# Substitutions in a minibinder against an XdhC family protein

The target is an XdhC family protein from Microvirga.

Target sequence: MAVVGDPRVRTTGWHDDAIVSWHAPPLGLMILGEGAEAMMLAQLGRAFGANITVLSPNGQTLAYADGLGLCNLPLTTPSAVTEFVADPWSAAIFLFHDHAWDPLLMERVPSQPAFFIDAMGSRRTHAARLDTLRSRGVRQEALERIVSPLGLIPSAREPATLALSALSQVVDAYSGVTTS

Starting binder: RYPQPYLTLARKLGDGEIPVSIPLTPGDDEIEATVSLADDDEDDLEDLYDWVVKVLKRYFEKQGYTVVSIRAWRDDDDDDDDYRLDAKIIFRRR

Predicted starting complex, target first:
């Protein structure tokens, strides 16, 4: 099934006596992570007007999301991620400093129809994460859904810059889904 | 149920008219359009339906689709002052 639909039908224009306008759903943003990067991406995503859900094992991160009025889900175990179902208009962004969480969550998230999946980490970290997922039996097609590196700005280290870089990458990908 | 894309159809000369909203359910090589219309005049309802179908056909055909199914039905509820027409139209990529 086409996750994001056919780009040929996503046009607005005149057709004789009618104007036909295409309307995409709002961008969804599934933030899996903790700490400053996750909090900054949640804040920027909210200001952008995205539908935000923050999934985290960290109570401070969850409290921050709650204080912004955002949907949030505690990750007491990796399987808790299955309580949230992403849609084709949502991106999943992994922002864990402790990369031990990545493989445990990533074996469960690529089966969801999210239009974009990306993760923070070096190329070496990404290669290691793919090896781990492969050893857990994740199929090559699902592995290929995980984009790396995160963000349009190379080597962003400061949390606000990384979050802006990541949001920009997501919005660029979403524009390809919703326009043309 | 998660949100879906939709079209709005507005007449070029329909000053002040409410656009018709057409939810879309994309599939692999098909798109299903959901039509839900109401009017207190049966002839006006039929004219609106004919217009909606015509506009949707032209819109999708210009983009390489053809109509493969139209299923339409009426609600016969005598307690409602409005006539109602629902339809599901399936377009398939040529």
């Amino acid at each position: 099934m086409a996750v994001v639909g056919d780009p040929r039908v996503r046009t607005t224009g005149w057709h004789d006596d009618a104007i036909v306008s295409w309307h995409a759903p709002p961008l969804g943003l599934m933030i899996l992570g903790e700490g400053a990067e996750a909090m900054m991406l949640a804040q920027l995503g909210r200001a952008f007007g995205a539908n935000i859900t923050v999934l985290s094992p960290n109570g401070q991160t969850l409290a921050y999301a709650d204080g912004l009025g955002l949907c949030n889900l505690p990750l007491t175990t990796p399987s808790a991620v299955t309580e949230f179902v992403a849609d084709p208009w949502s991106a999943a962004i992994f922002l864990f400093h402790d990369h031990a969480w990545d493989p445990l969550l990533m074996e469960r998230v690529p089966s969801q129809p999210a239009f974009f999946i990306d993760a923070m980490g070096s190329r070496r970290t990404h290669a290691a994460r793919l090896d781990t997922l492969r050893s857990r039996g994740v199929r090559q097609e699902a592995l290929e859904r995980i984009v790396s590196p995160l963000g349009l700005i190379p080597s962003a280290r400061e949390p606000a810059t990384l979050a802006l870089s990541a949001l920009s990458q997501v919005v660029d990908a979403y524009s390809g889904v919703t326009t043309s | 149920r998660y949100p879906q894309p939709y079209l709005t159809l507005a007449r070029k000369l329909g000053d002040g008219e409410i656009p018709v909203s057409i939810p879309l359910t994309p599939g692999d090589d098909e798109i299903e359009a959901t039509v839900s219309l109401a009017d207190d005049d049966e002839d006006d309802l039929e004219d609106l339906y004919d217009w909606v179908v015509k506009v949707l056909k032209r819109y999708f055909e210009k983009q390489g689709y053809t109509v493969v199914s139209i299923r339409a039905w009426r609600d016969d509820d005598d307690d409602d002052d409005d006539y109602r027409l629902d339809a599901k139209i399936i377009f398939r990529r040529r």

All structures here are predicted, and every judgement of binding is computed from them rather than measured.

## F to T at position 60 and Y to Q at position 65

This pair leaves the modelled interface about as good as that of the parent, the best design so far. Binder F60, in the helix, and Y65, in a strand, both pack against target V9, and Y65 hydrogen-bonds to target D6. The smaller polar replacements keep no steady contact, so these interactions appear dispensable.

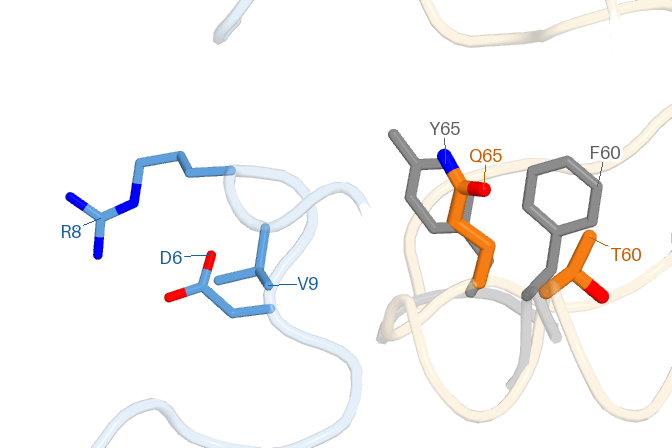
Y to Q at position 65 and F to T at position 60 near target D6, R8 and V9, with old side chains gray, new ones orange and target residues blue. Dashes in these pictures mark polar contacts in a single prediction; only those that persist from model to model count as bonds in the text.

## Y to W at position 2 and F to Y at position 60

The predicted effect is neutral. In the binder's N-terminal loop, tryptophan covers target D87 and P88 as tyrosine does, suggesting that either ring serves. Binder Y60 loses touch with target V9, and hydrogen bonds from binder Y59 and Q63 to target V9 and T11 lapse without evident cost.

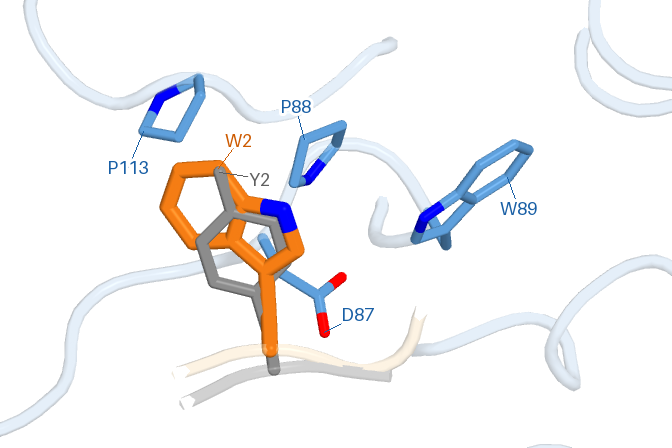
Y to W at position 2, with target D87, P88, W89 and P113.

## T to I at position 8 and R to S at position 58

These substitutions make little difference to the modelled interface. Lacking a hydroxyl, binder I8 gives up a hydrogen bond to target H23, but still packs there and keeps the first strand's backbone bond to target S21. Helix position 58 trades a salt bridge with target D16 for a hydrogen bond and packing with target H15, which may compensate.

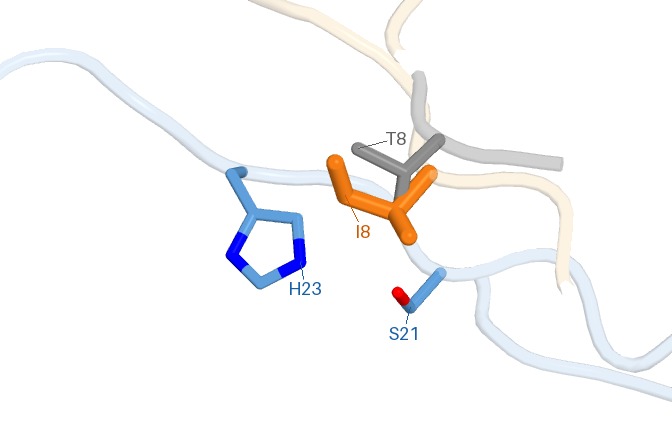
T to I at position 8, with target S21 and H23.

## K to R at position 12 and Q to H at position 63

The variant is predicted to match the parent. Arginine in the binder loop preserves packing on target W14 and the backbone bond to target D17. Histidine in the helix retains packing on target V9 and a hydrogen bond to target T11, though it loses target R8 and the bond to the V9 backbone. Both substitutions conserve much of the original chemistry.

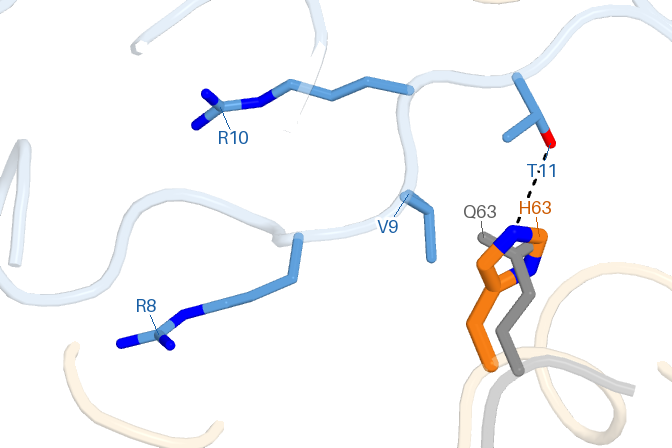
Q to H at position 63, with target R8, V9, R10 and T11.

## Y to M at position 6 and R to L at position 11

The modelled interface deteriorates sharply, and the binder can no longer be placed with confidence. Both positions lie in its first strand, where Y6 packs and shares a backbone bond with target H23, while R11 only grazes target D17 and A18. Removing a positive charge near an aspartate may matter, but without a reliable pose the cause remains open.

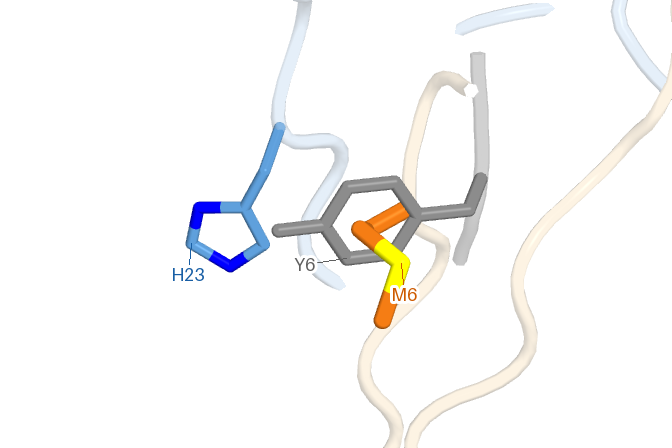
Y to M at position 6, with target H23.

## A to S at position 10 and K to L at position 12

Here the predicted effect is negligible. The backbone bonds from binder positions 10 and 12 to target I19 and D17 survive, and leucine adds packing on target I19. This stretch seems to depend more on its main chain than on these side chains.

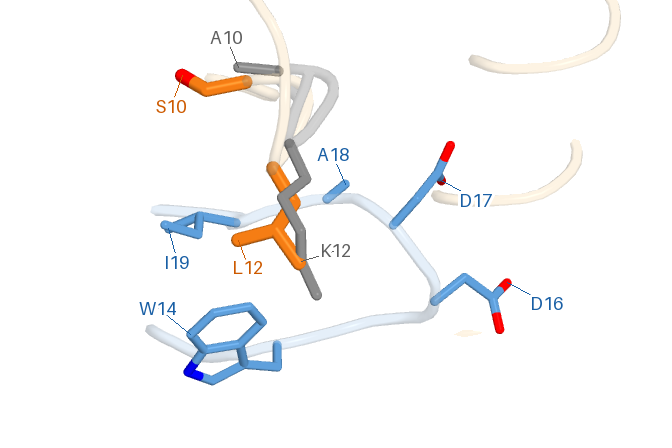
K to L at position 12 and A to S at position 10, with target W14, D17 and I19.

## A to Q at position 10 and Q to A at position 63

The modelled interface improves, and this variant becomes the parent. Binder Q10 keeps the backbone bond to target I19. A63 still packs on target R8 but forfeits glutamine's hydrogen bonds to target V9 and T11. Elsewhere, binder P26, Y59 and Y65 gain packing on target V4, V9 and V3, respectively. A smaller residue at 63 may let the target's N-terminal segment settle closer, although neither substitution is tested alone.

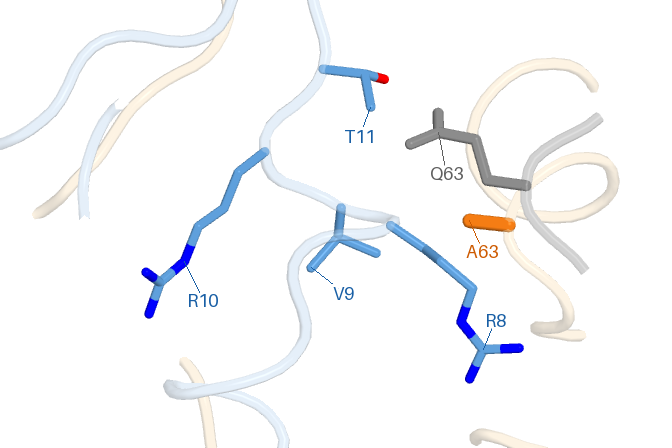
Q to A at position 63, with target R8, V9, R10 and T11.

## P to R at position 3 and Y to V at position 6

The predicted effect is strongly positive, and both substitutions pass into the new parent. Binder P3 merely packs on target P25. Arginine adds packing on target W89, a salt bridge with target D87 and hydrogen bonds to the backbone of target P26 and W89. Its own backbone, freed of the proline ring, bonds to target D87 and W89, and neighbouring binder Y2 reaches target P113.

Binder V6 loses packing on target H23 but keeps the backbone bond. The arginine network is thus the likelier source of the gain, though the two changes are not separated.

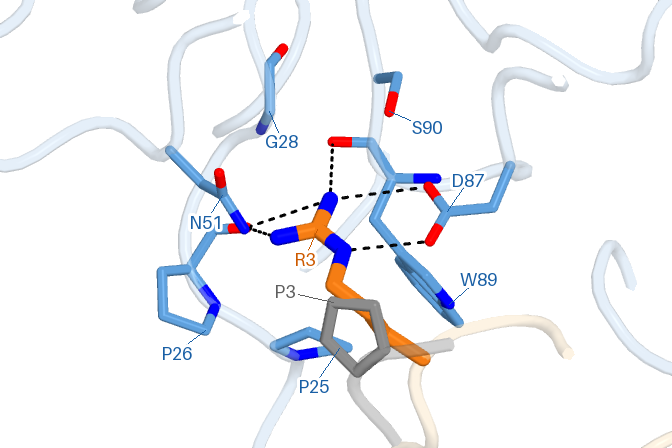
P to R at position 3, with target P25, P26, D87 and W89.

## P to L at position 5 and L to F at position 9

With this pair, the modelled interface deteriorates greatly. Binder L5 still meets target W22 and W89, and F9 still meets target V20, so the local contacts explain little. The parent's salt bridge from binder R11 to target D17 disappears, as does packing of binder P26 on target V3. A looser loop or a crowded strand could be responsible.

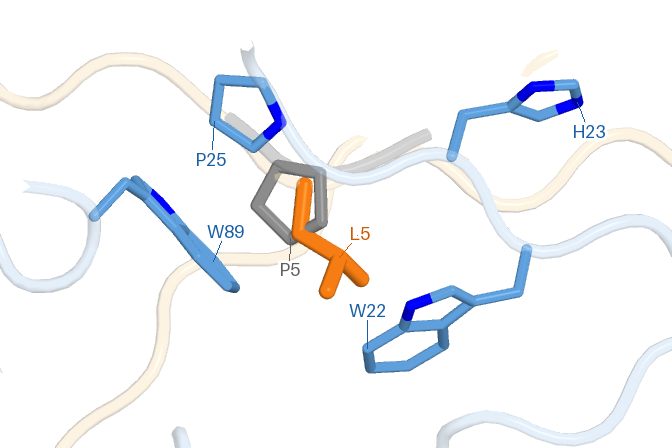
P to L at position 5, with target W22, H23, P25 and W89.

## Q to R at position 4 and Q to I at position 10

The modelled interface holds level. Binder loop position 4 only brushes target P25 with either residue, and position 10 again bonds to target I19 through its backbone, consistent with its tolerance of varied side chains. Binder T8 loses packing on target H23, and A63 a backbone bond to target R8, with no apparent penalty.

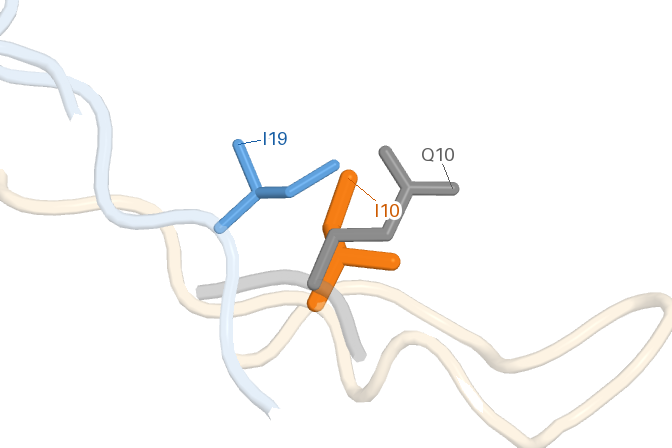
Q to I at position 10, with target I19.

## D to Y at position 28 and R to K at position 58

No appreciable effect is predicted. Binder loop position 28 bonds backbone to backbone with target V3, which tyrosine can do as well as aspartate. Lysine at 58 conserves the positive charge, along with the packing and salt bridge to target D16.

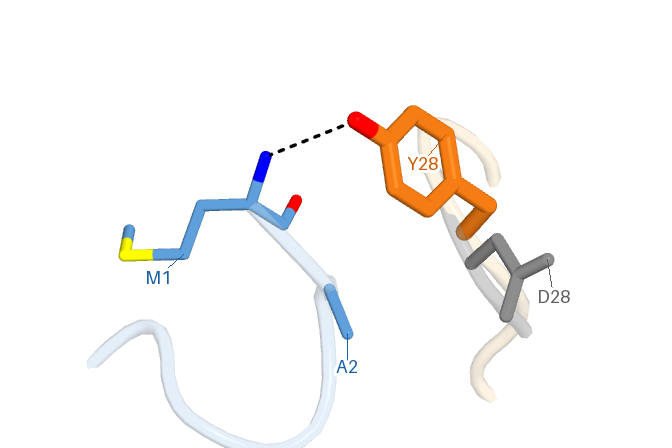
D to Y at position 28, with target M1 and A2.

## R to K at position 3 and Y to I at position 59

The predicted effect is strongly negative. Although still positive, binder K3 scarcely reaches target P25 and the arginine network vanishes, while binder Y2 loses target D87, P88 and P113. In the helix, I59 packs on target H15 and V20, but loses packing on target V9 and has no hydroxyl to bond to the backbone of V9 and T11. Either loss could contribute; the first suggests that charge alone cannot replace arginine's branched hydrogen-bonding group.

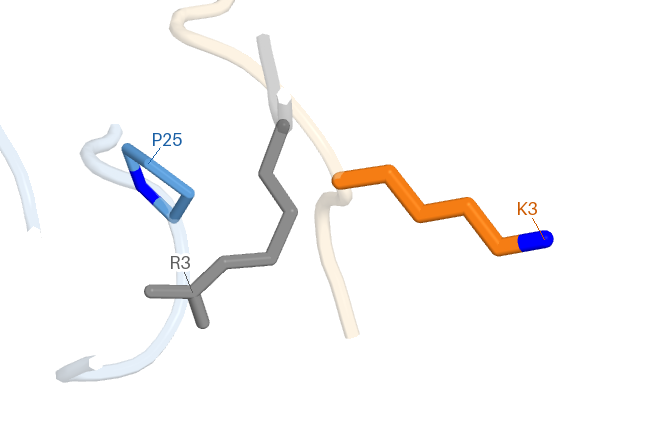
R to K at position 3 near target P25, with the old binder laid onto the new pose.

## R to L at position 3 and E to Q at position 30

The modelled interface deteriorates markedly. Binder L3 packs on target P26 but makes none of arginine's polar interactions with target P26, D87 and W89. Binder strand position 30 hardly meets target V3 before or after, which points to the lost arginine as the probable cause.

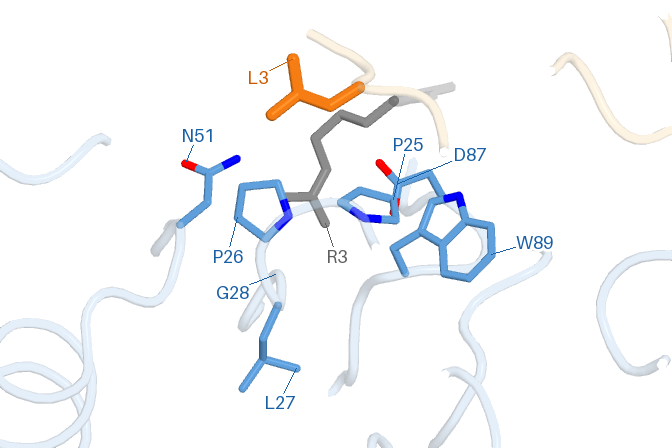
R to L at position 3, with target P25, P26, D87 and W89.

## L to Y at position 7 and K to E at position 54

A large negative effect is predicted. Binder Y7 retains leucine's packing on target V20 and W22, and adds packing and a hydrogen bond at target V9. However, binder P26 and Y65 lose target V3, and R11 loses its salt bridge to target D17. The larger ring may displace the target's N-terminal segment. Alternatively, the charge reversal at helix position 54, which ends a faint contact with target D16, may be unfavourable near that acidic loop.

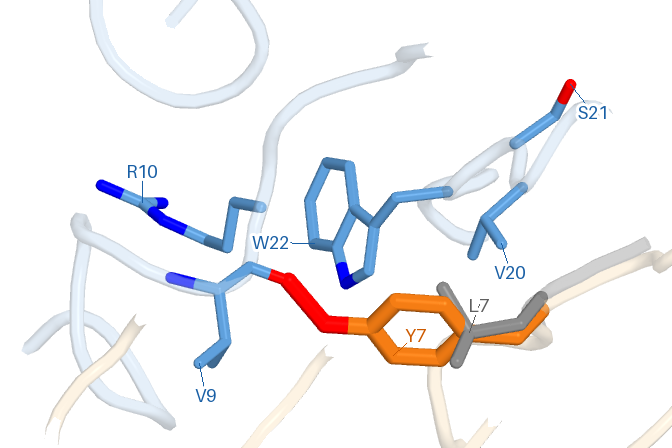
L to Y at position 7, with target V9, V20 and W22.

## Q to Y at position 4 and D to E at position 28

The modelled interface deteriorates, though less steeply. Binder Y4 only skims target P25 and W89, and E28 keeps the backbone bond to target V3. Binder A63 loses its backbone bond to target R8, but that also happens in a neutral variant, so the contacts offer no clear explanation.

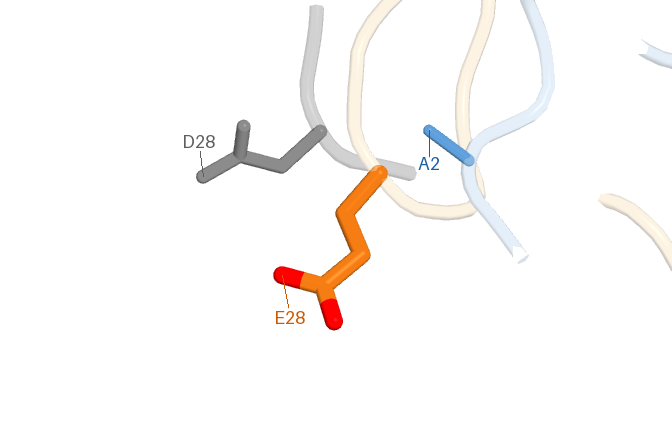
D to E at position 28, with target A2.

## R to N at position 11 and A to Y at position 63

The predicted effect is decidedly negative, and large. Binder N11, short and uncharged, cannot form the salt bridge with target D17. Y63 gives up alanine's contacts with target R8 and barely reaches target T11, while binder P26 comes away from target V3 and V4. Both the missing charge and crowding by the ring are plausible causes.

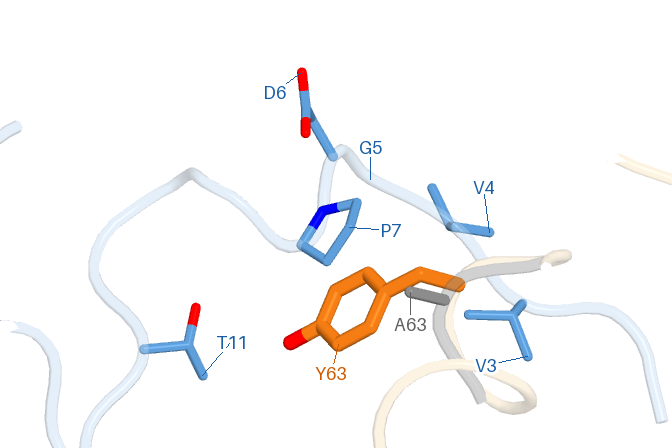
A to Y at position 63 near target V3, V4, D6 and T11, with the old binder laid onto the new pose.

## P to V at position 26 and A to M at position 63

Again the modelled interface deteriorates severely. In the binder's second strand, V26 fails to keep proline's packing on target V3 and V4, and binder I31 and Y65 also lose target V3. M63 packs on target R8, V9 and T11 but lacks the backbone bond to R8. Its added packing seemingly cannot offset a loosened hold on the target's N-terminus, whichever substitution causes it.

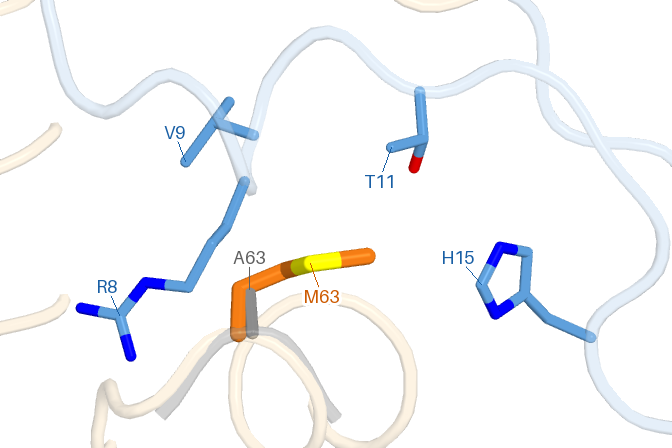
A to M at position 63, with target R8, V9, T11 and H15.

## V to I at position 55 and K to E at position 62

The modelled interface is essentially unchanged in quality. In the binder helix, isoleucine keeps valine's packing on target A18 and extends to target H15, suggesting room for an extra methyl group. Position 62 remains at the fringe of target H15 with either charge.

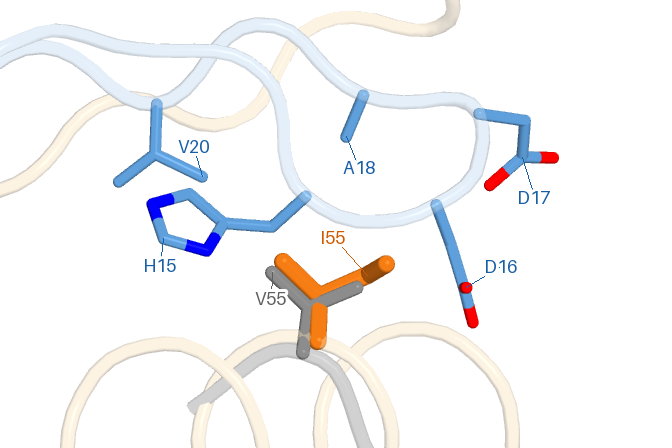
V to I at position 55, with target H15, A18 and V20.

## What the predictions favor

The best design carries P to R at position 3, Y to V at position 6, A to Q at position 10 and Q to A at position 63. Its modelled interface is confident and far better than the starting one.

Final binder: RYRQPVLTLQRKLGDGEIPVSIPLTPGDDEIEATVSLADDDEDDLEDLYDWVVKVLKRYFEKAGYTVVSIRAWRDDDDDDDDYRLDAKIIFRRR

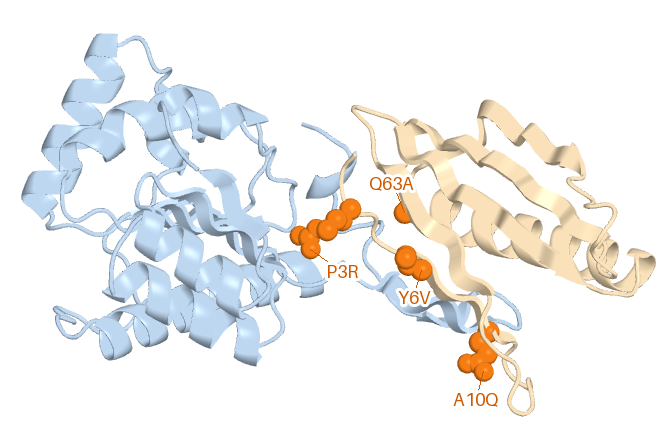
The final complex, with the target pale blue, the binder pale orange and side chains that differ from the start as orange spheres.

The predictions favor a binder strand whose backbone, at positions 6, 8, 10 and 12, pairs with target H23, S21, I19 and D17; the last three positions accept varied side chains. The clearest side-chain preference is arginine at binder position 3, engaging target P26, D87 and W89, beside an aromatic residue at position 2.

Paired substitutions make the other preferences tentative. Binder P5, L7 and L9 supply nonpolar packing along target V20, W22 and W89, and R11 complements target D17. Binder Y59 offers both a ring and a hydroxyl near target V9 and T11, while P26 and a small residue at 63 appear to suit the target's N-terminal segment. The models argue against lysine or leucine at binder position 3, aromatic rings at 7 and 9, loss of the charge at 11, replacement of the prolines at 5 and 26, and tyrosine or methionine at 63.